# Pairing a minibinder with a strand edge on a YkoF-like protein

An exposed β-strand edge poses a double chemical problem. Its backbone amides and carbonyls need hydrogen-bond partners in place of water, while the largely nonpolar surfaces beside it need side chains that fit. The site here is such an edge, on a putative thiamin/hydroxymethyl pyrimidine-binding YkoF domain-containing protein from Cryomorphaceae. All structures and outcomes below are predictions of the interface, with no experiment behind them.

Target sequence: MEITLEISMYPLREDYEVQILNFISKLENNPDFTLHVNALSTQIQGDQKVIMDAVNKAIAEVYKSGIKATFVMKVLPGGIDLAYEHNA

Starting binder, 92 residues: SVSVEIKAYYDKEYDWVQLFITIDDNGREELVIVVSAPGEGDEEFMKMIVNKVFDELLREARNNPELRELLKKGRVEALKAVSEAFEEAAAQ

Computed backbone of the complex, before any changes:
């Protein structure tokens, strides 16, 4: 099933920008889904199982490294145009 | 009908606490929100983020009184479920 996943990372520490970029890098360059990063969030489009497996693995790696972050994931059915920014 | 379902658990294999918020608005779209924190993480910090998620949901539902009431109940349920999941994590 095709989904759009929006994910946000909230690190507990003040060096959060580096931690967020490191998390995003774990998902970059994957040919099995489309990744879009903007000022507000990271959106991923593709097959639900492929995306969730990759994202869960990335989250587990962050936790294993000792980083105490909270992630919020919004799972939406179907694909949306990630090039379109909607302010409603 | 409109529904808000709340579920939280500790996953021993991944060592994390996850909260699932499932919102169904009468066949429009099903929205699933997952909030994830490490099992040895800061419970109060996770709850702060959960509260921010519900604040946003309530703003988006400002014109839907039935959904707003379900979200208010869901927030209380979610915070309790998170606490229980962290108690389970501590027992490991």
């Amino acid at each position: 099933m095709e989904i759009t996943l929006e994910i946000s990372m909230y690190p507990l520490r003040e060096d959060y920008e580096v931690q967020i970029l490191n998390f995003i890098s774990k998902l970059e360059n994957n040919p099995d889904f489309t990744l879009h990063v903007n000022a507000l969030s990271t959106q991923i489009q593709g097959d639900q199982k492929v995306i969730m497996d990759a994202v869960n693995k990335a989250i587990a790696e962050v936790y294993k490294s000792g980083i105490k972050a909270t992630f919020v994931m919004k799972v939406l059915p179907g694909g949306i145009d990630l090039a379109y920014e909607h302010n409603a | 009908s409109v529904s808000v379902e709340i579920k939280a658990y500790y996953d021993k294999e991944y060592d994390w606490v996850q909260l699932f918020i499932t919102i169904d608005d009468n066949g429009r779209e099903e929205l699933v929100i997952v909030v994830s924190a490490p099992g040895e993480g800061d419970e109060e910090f996770m709850k702060m983020i959960v509260n921010k998620v519900f604040d946003e949901l309530l703003r988006e539902a400002r014109n839907n009184p039935e959904l707003r009431e379900l979200l208010k109940k869901g927030r209380v349920e979610a915070l309790k479920a998170v606490s229980e999941a962290f108690e389970e994590a501590a027992a490991q």

The binder's third strand pairs through Val32, Val34 and Ser36 with the backbone of target Val75, Met73 and Phe71, respectively. On one side, binder Trp16 lies against the target helix bearing Asn56, Ile59, Ala60 and Tyr63. On the other, the binder's helix sets Phe45 against target Tyr10, Pro11, Leu12 and Thr70, and Glu56 forms a salt bridge with target Lys74.

All mutations are in the binder. Each mutant is built on and compared with the current lead, initially the starting design.

## The binder helix and its neighbours

The first mutant combines Gln18 to Trp, Glu40 to Arg, Asp42 to Ser and Phe45 to Trp, and is predicted to impair binding. Trp18 gains contact with target Met73, and Arg40 makes a backbone hydrogen bond to target Lys68. Trp45 hydrogen-bonds to the backbone of target Tyr10 but gives up Pro11 and Thr70, while binder Trp16 loses target Asn56. The larger ring at 45 may fit less well, though no single mutation can be blamed.

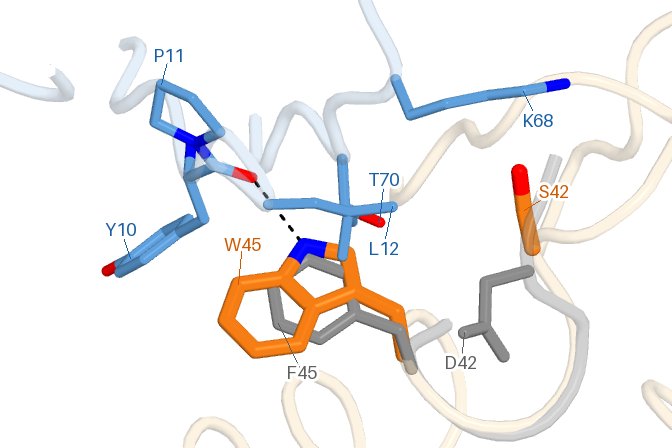
Phe45 to Trp and Asp42 to Ser near target Tyr10, Pro11, Leu12, Lys68 and Thr70, with old side chains gray, new ones orange and target residues blue. In every panel, a dashed line is a polar contact in that particular model; some don't hold up in repeat predictions, and the text doesn't count them.

Glu29 to Tyr, Phe45 to Lys, Met46 to Ser and Glu56 to Tyr together are predicted to impair binding severely. The binder cannot be placed reliably, so its new contacts are unknown. Plausible costs are a charge where a ring covered a mostly nonpolar patch, and the removal of the acid that paired with target Lys74.

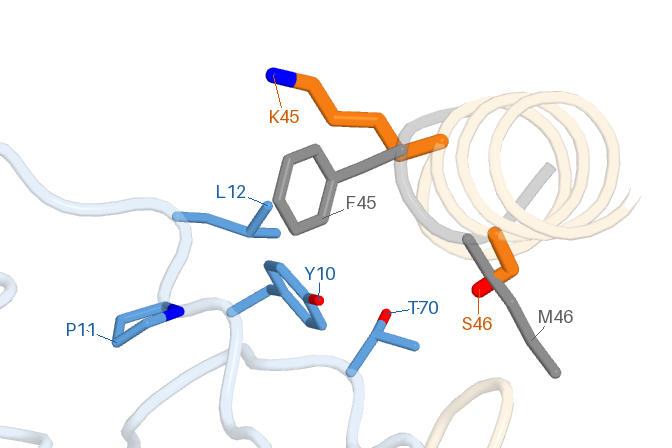
Phe45 to Lys and Met46 to Ser, shown with target Tyr10, Pro11, Leu12 and Thr70.

## The paired strand and the loop after it

Ser36 to Pro, alone, is predicted to impair binding greatly. Serine hydrogen-bonded to target Tyr63 and paired with the backbone of Phe71. Proline touches both, along with Ile59, but keeps none of those bonds. The binder moves, and its Val32 unpairs from target Val75. Proline has no amide hydrogen to donate, which probably disrupts the pairing.

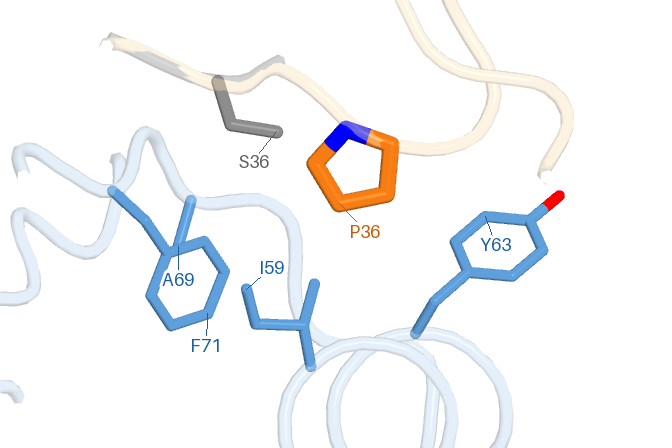
Ser36 to Pro beside target Ile59, Tyr63, Ala69 and Phe71, with the old binder overlaid on the new pose.

With Tyr14 to Gly, Leu31 to Phe, Val34 to Thr and Ala37 to Thr, the predicted impairment is again large. Gly14 leaves target Ala60, Phe31 adds target Lys74, and Thr37 trades a bond to target Tyr63 for one to Thr70. Thr34 keeps valine's contacts but brings a hydroxyl to nonpolar target Met73. Binder Trp16 also loses target Ile59, and the salt bridge and Ser36's side-chain bond disappear, so the damage may be cumulative.

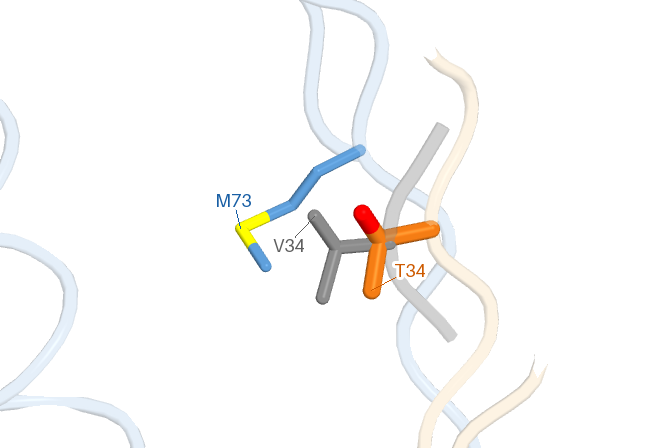
Val34 to Thr next to target Met73.

Ser36 to Ile is predicted to improve binding, and this mutant becomes the current lead. Isoleucine gives up the hydroxyl bond to target Tyr63, keeps the backbone bonds to Tyr63 and Phe71, and nestles against Ile59, Tyr63 and Met73. Nearby, binder Glu40 gains a backbone bond to target Lys68 as Ala37 loses its bond to Tyr63. A strand-favoring side chain that covers nonpolar surface while preserving the pairing may account for the gain.

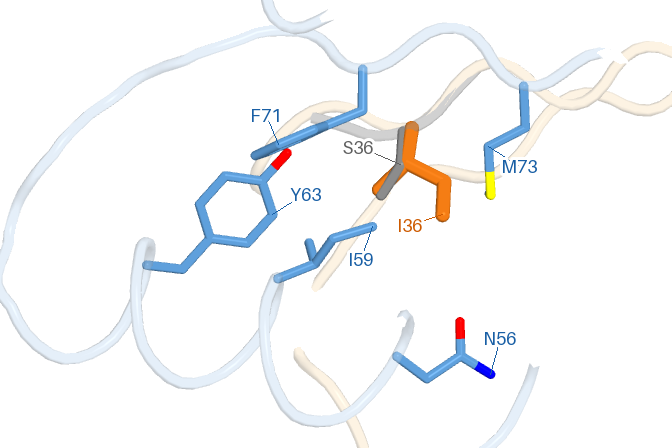
Ser36 to Ile among target Asn56, Ile59, Tyr63, Phe71 and Met73.

Leu31 to Pro, Val35 to Ala, Ala37 to Pro and Phe45 to Ala are jointly predicted to impair binding heavily. The strand slips by one residue, so binder positions 31, 33 and 35 now pair with target Val75, Met73 and Phe71. Pro37 rests on target Tyr63, while Ala45 retains only Leu12 of the patch that phenylalanine covered. Lost coverage and the constraints of proline are both possible causes.

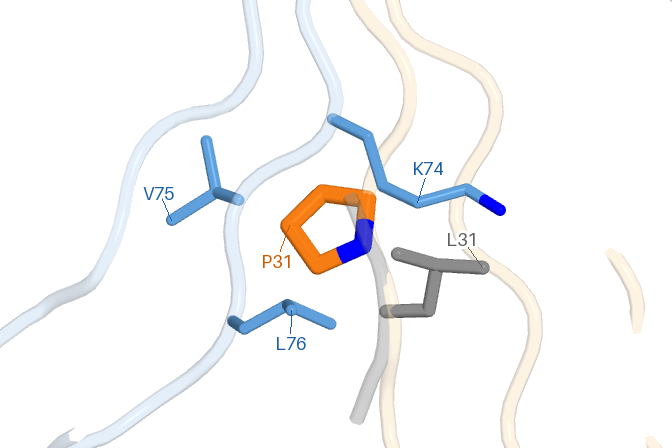
Leu31 to Pro beside target Lys74, Val75 and Leu76.

The next mutant carries Glu29 to Asp, Leu31 to Ile, Ile33 to Pro and Glu40 to Ser, and is predicted to impair binding. Ile31 meets target Lys74 instead of Leu76, Asp29 remains unengaged, and Ser40 keeps the backbone bond to target Lys68. Position 33 only grazes the target with either residue. These small changes explain little, although a mid-strand proline could strain the binder's own sheet.

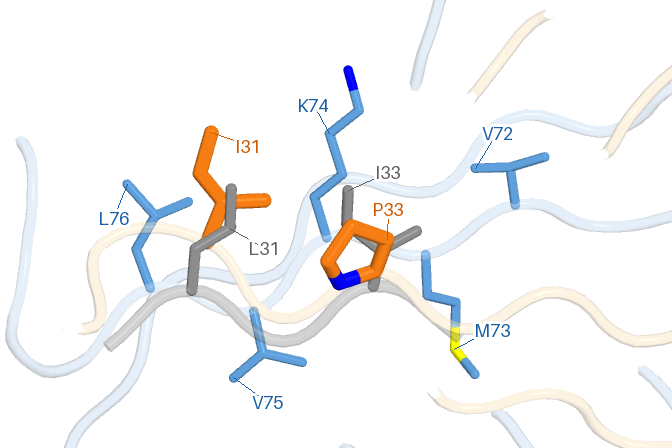
Leu31 to Ile and Ile33 to Pro along target Val72 to Leu76.

Predicted binding holds steady with Glu29 to Arg, Glu30 to Pro, Pro38 to Ala and Glu56 to Lys. Arg29 reaches target Pro77, Pro30 stays peripheral, and Ala38 gains a backbone bond to target Tyr63 while losing Lys68. Lys56 replaces the salt bridge with a like charge near target Lys74. That bridge therefore seems dispensable, unless the gains mask its loss. The lead is unchanged.

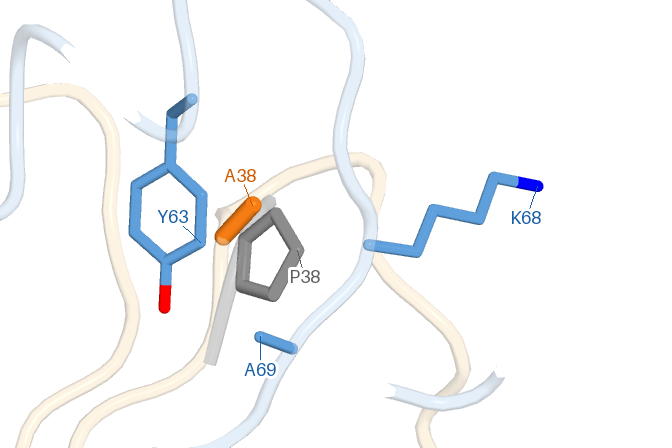
Pro38 to Ala near target Tyr63, Lys68 and Ala69.

Glu40 to Ala makes no appreciable difference to predicted binding and is not kept. The backbone hydrogen bond to target Lys68 fades to a glancing contact, suggesting that this loop bond contributes little.

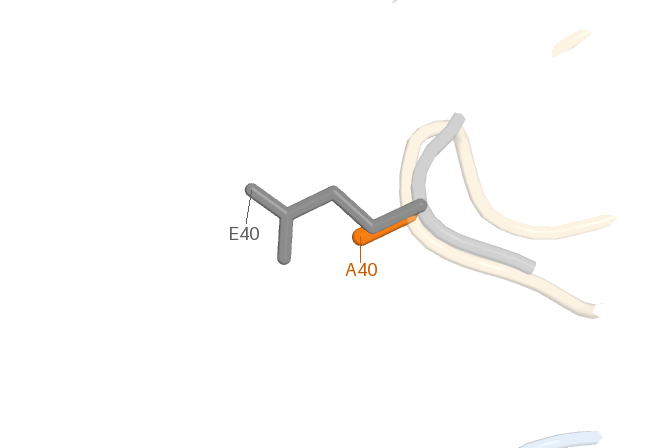
Glu40 to Ala, with no target residue near enough to be drawn.

## The two flanks and the strand between them

Trp16 to Tyr, Glu29 to Lys, Ile49 to Ser and Glu56 to Tyr, taken together, are predicted to impair binding. Tyr16 hydrogen-bonds to target Asn56 but loses Ala60, and Ser49 bonds to target Thr70 but loses Tyr10. Tyr56 swaps the salt bridge for a hydrogen bond to target Lys74, Lys29 hardly engages, and the strand slips. The new polar bonds apparently fail to repay what is lost.

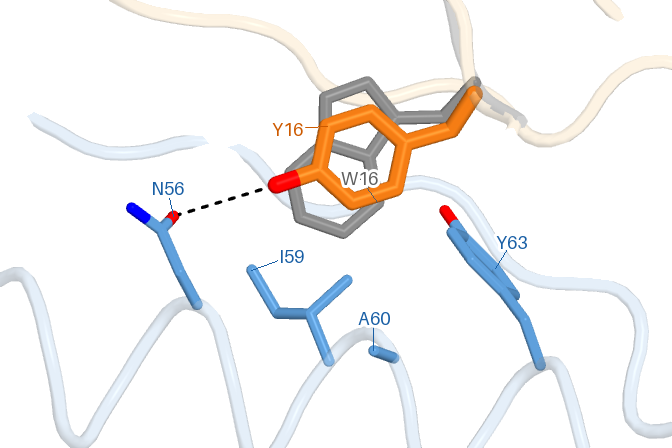
Trp16 to Tyr against target Asn56, Ile59, Ala60 and Tyr63.

Met46 to Leu is neutral for predicted binding and is left behind. Both side chains merely brush target Thr70, so exchanging one nonpolar residue for another alters little at the interface.

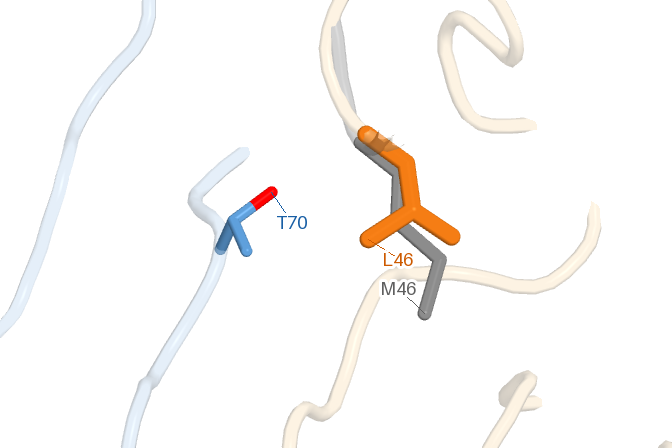
Met46 to Leu near target Thr70.

Val32 to Phe also leaves predicted binding about level, and the lead stands. Phe32 leans on target Lys74 and stops pairing with Val75. Binder Leu31 takes over that bond, and Ile33 replaces Val34 opposite target Met73. The edge seems able to accept either register, meaning either alignment of the two strands.

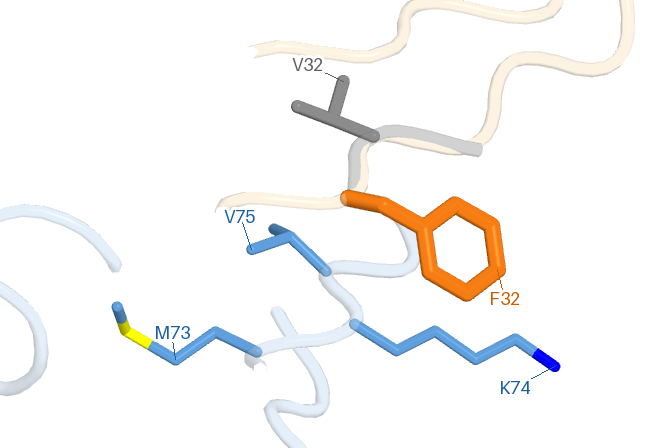
Val32 to Phe beside target Met73, Lys74 and Val75.

Ile36 to Asn is predicted to bind much as the lead does, so isoleucine stays. Asparagine loses the nonpolar contacts with target Ile59, Tyr63 and Met73, but keeps the backbone bonds and adds a side-chain hydrogen bond to Tyr63. Nonpolar coverage thus appears not to be the only solution here. Serine made the same bonds, so the contacts do not explain why asparagine can match isoleucine.

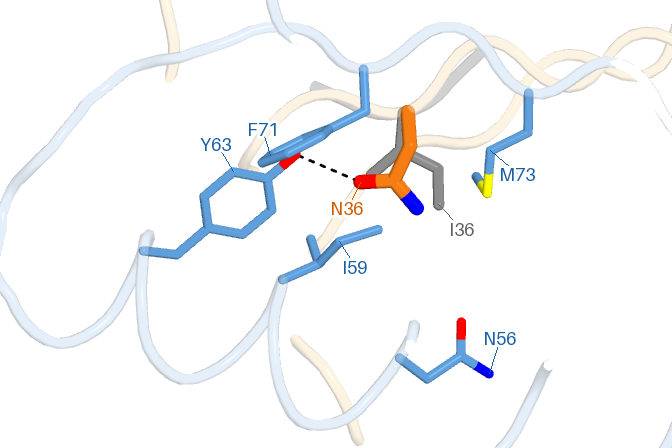
Ile36 to Asn among target Asn56, Ile59, Tyr63, Phe71 and Met73.

For Leu31 to Lys, predicted binding is essentially unchanged, and the mutation is not adopted. The register slips, taking position 31 off target Leu76 and into backbone pairing with Val75. Binder Glu30 moves onto target Leu76 and forms a salt bridge with Lys74, which may offset the loss of the leucine.

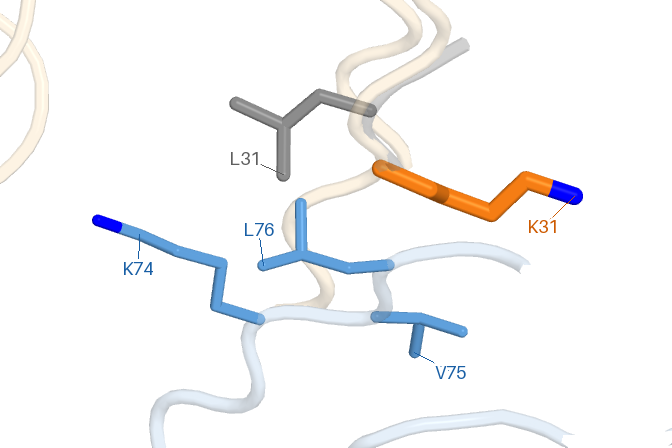
Leu31 to Lys beside target Lys74, Val75 and Leu76.

Trp16 to Tyr, this time by itself, is predicted to impair binding. As before, tyrosine keeps target Ile59 and Tyr63, hydrogen-bonds to Asn56 and loses Ala60, and the strand slips. Since other mutants slip without penalty, the likelier cause is that the smaller ring covers less of the target helix than the indole does.

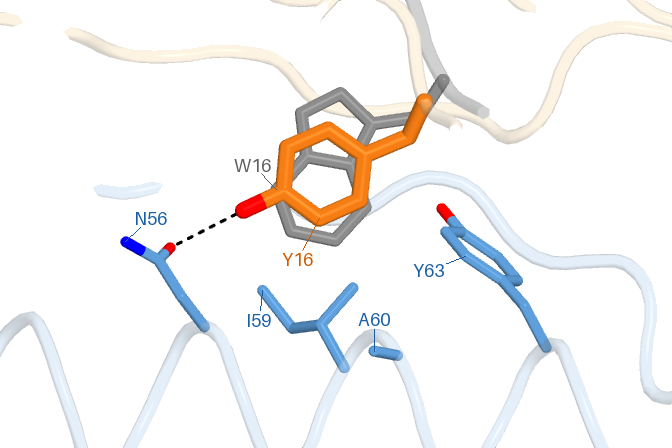
Trp16 to Tyr as a single mutation, with target Asn56, Ile59, Ala60 and Tyr63.

Tyr14 to Asn neither improves nor impairs predicted binding noticeably, and is not retained. Tyrosine's contact with target Ala60 vanishes with nothing in its place, so this loop residue seems to matter much less than its neighbour Trp16.

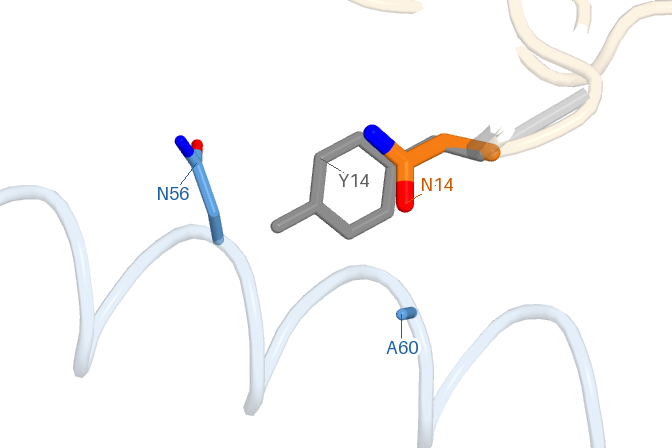
Tyr14 to Asn near target Asn56 and Ala60.

Combining Tyr14 to Leu, Trp16 to Val, Phe45 to Leu and Met46 to Leu is predicted to impair binding sharply. Val16 reaches only target Tyr63, Leu45 only target Leu12, and Leu14 and Leu46 have no lasting contact. The strand slips too. Given the tolerance seen at 14 and 46, losing the rings on both flanks is the probable cause, and hydrophobicity alone seems insufficient.

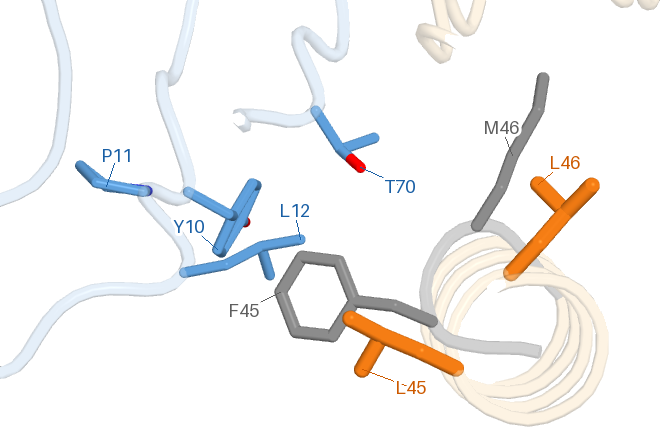
Phe45 to Leu and Met46 to Leu near target Tyr10, Pro11, Leu12 and Thr70.

Glu30 to Met, Leu31 to Glu, Asp42 to Ser and Phe45 to His together are predicted to improve binding, making this mutant the current lead. The register slips, with Glu31 pairing with target Val75 and Met30 taking over the nonpolar contact with target Leu76. His45 loses target Pro11 but keeps a ring against Tyr10 and Leu12 and hydrogen-bonds to Thr70. Ser42 makes no stable contact. Methionine and histidine both look suited to their surroundings, but the credit cannot be divided.

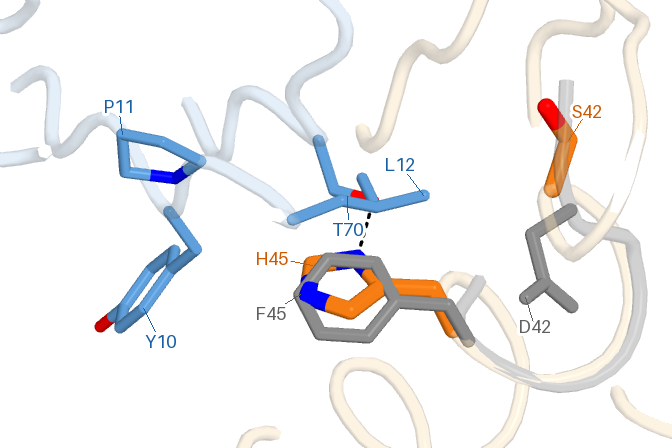
Phe45 to His and Asp42 to Ser near target Tyr10, Pro11, Leu12 and Thr70.

## The resulting interface

That last mutant is the best design overall, carrying Glu30 to Met, Leu31 to Glu, Ser36 to Ile, Asp42 to Ser and Phe45 to His. It is predicted to bind far better than the starting design, with a confidently modelled interface. In the new register, binder Ile36 lies against target Ala69 and Thr70, and Val35 takes over its backbone bonds.

Final binder: SVSVEIKAYYDKEYDWVQLFITIDDNGREMEVIVVIAPGEGSEEHMKMIVNKVFDELLREARNNPELRELLKKGRVEALKAVSEAFEEAAAQ

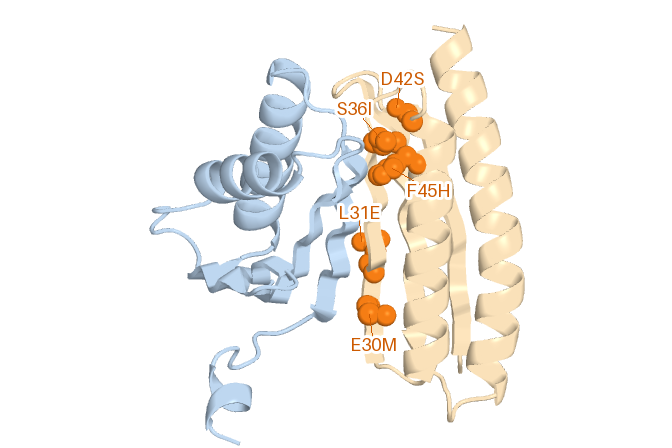
The final complex, with the target pale blue, the binder pale orange and side chains that differ from the start as orange spheres.

## What the target asks of a binder

The predictions favor a strand that pairs with the backbone of target Phe71, Met73 and Val75, finally through binder Val35, Ile33 and Glu31. Nonpolar side chains accompany that pairing: Ile33 and Val35 on target Met73, Val34 and Val53 on target Val72, and Met30 on target Leu76.

On the flanks, they favor tryptophan at binder position 16, spanning target Asn56, Ile59, Ala60 and Tyr63, and a medium-sized ring at 45, with Ile49 beside it covering target Tyr10 and Thr70. Histidine at 45 adds a polar bond, though it is tried only alongside other mutations. Binder positions 14, 40 and 46 tolerate the single substitutions tried, and the salt bridge to target Lys74 appears optional.

The predictions argue against proline in the paired stretch, most clearly at 36, against shrinking Trp16, and, less certainly, against a nonaromatic residue or tryptophan at 45. Because a single mutation can move the strand register, each side chain is best judged by the target surface it faces afterwards.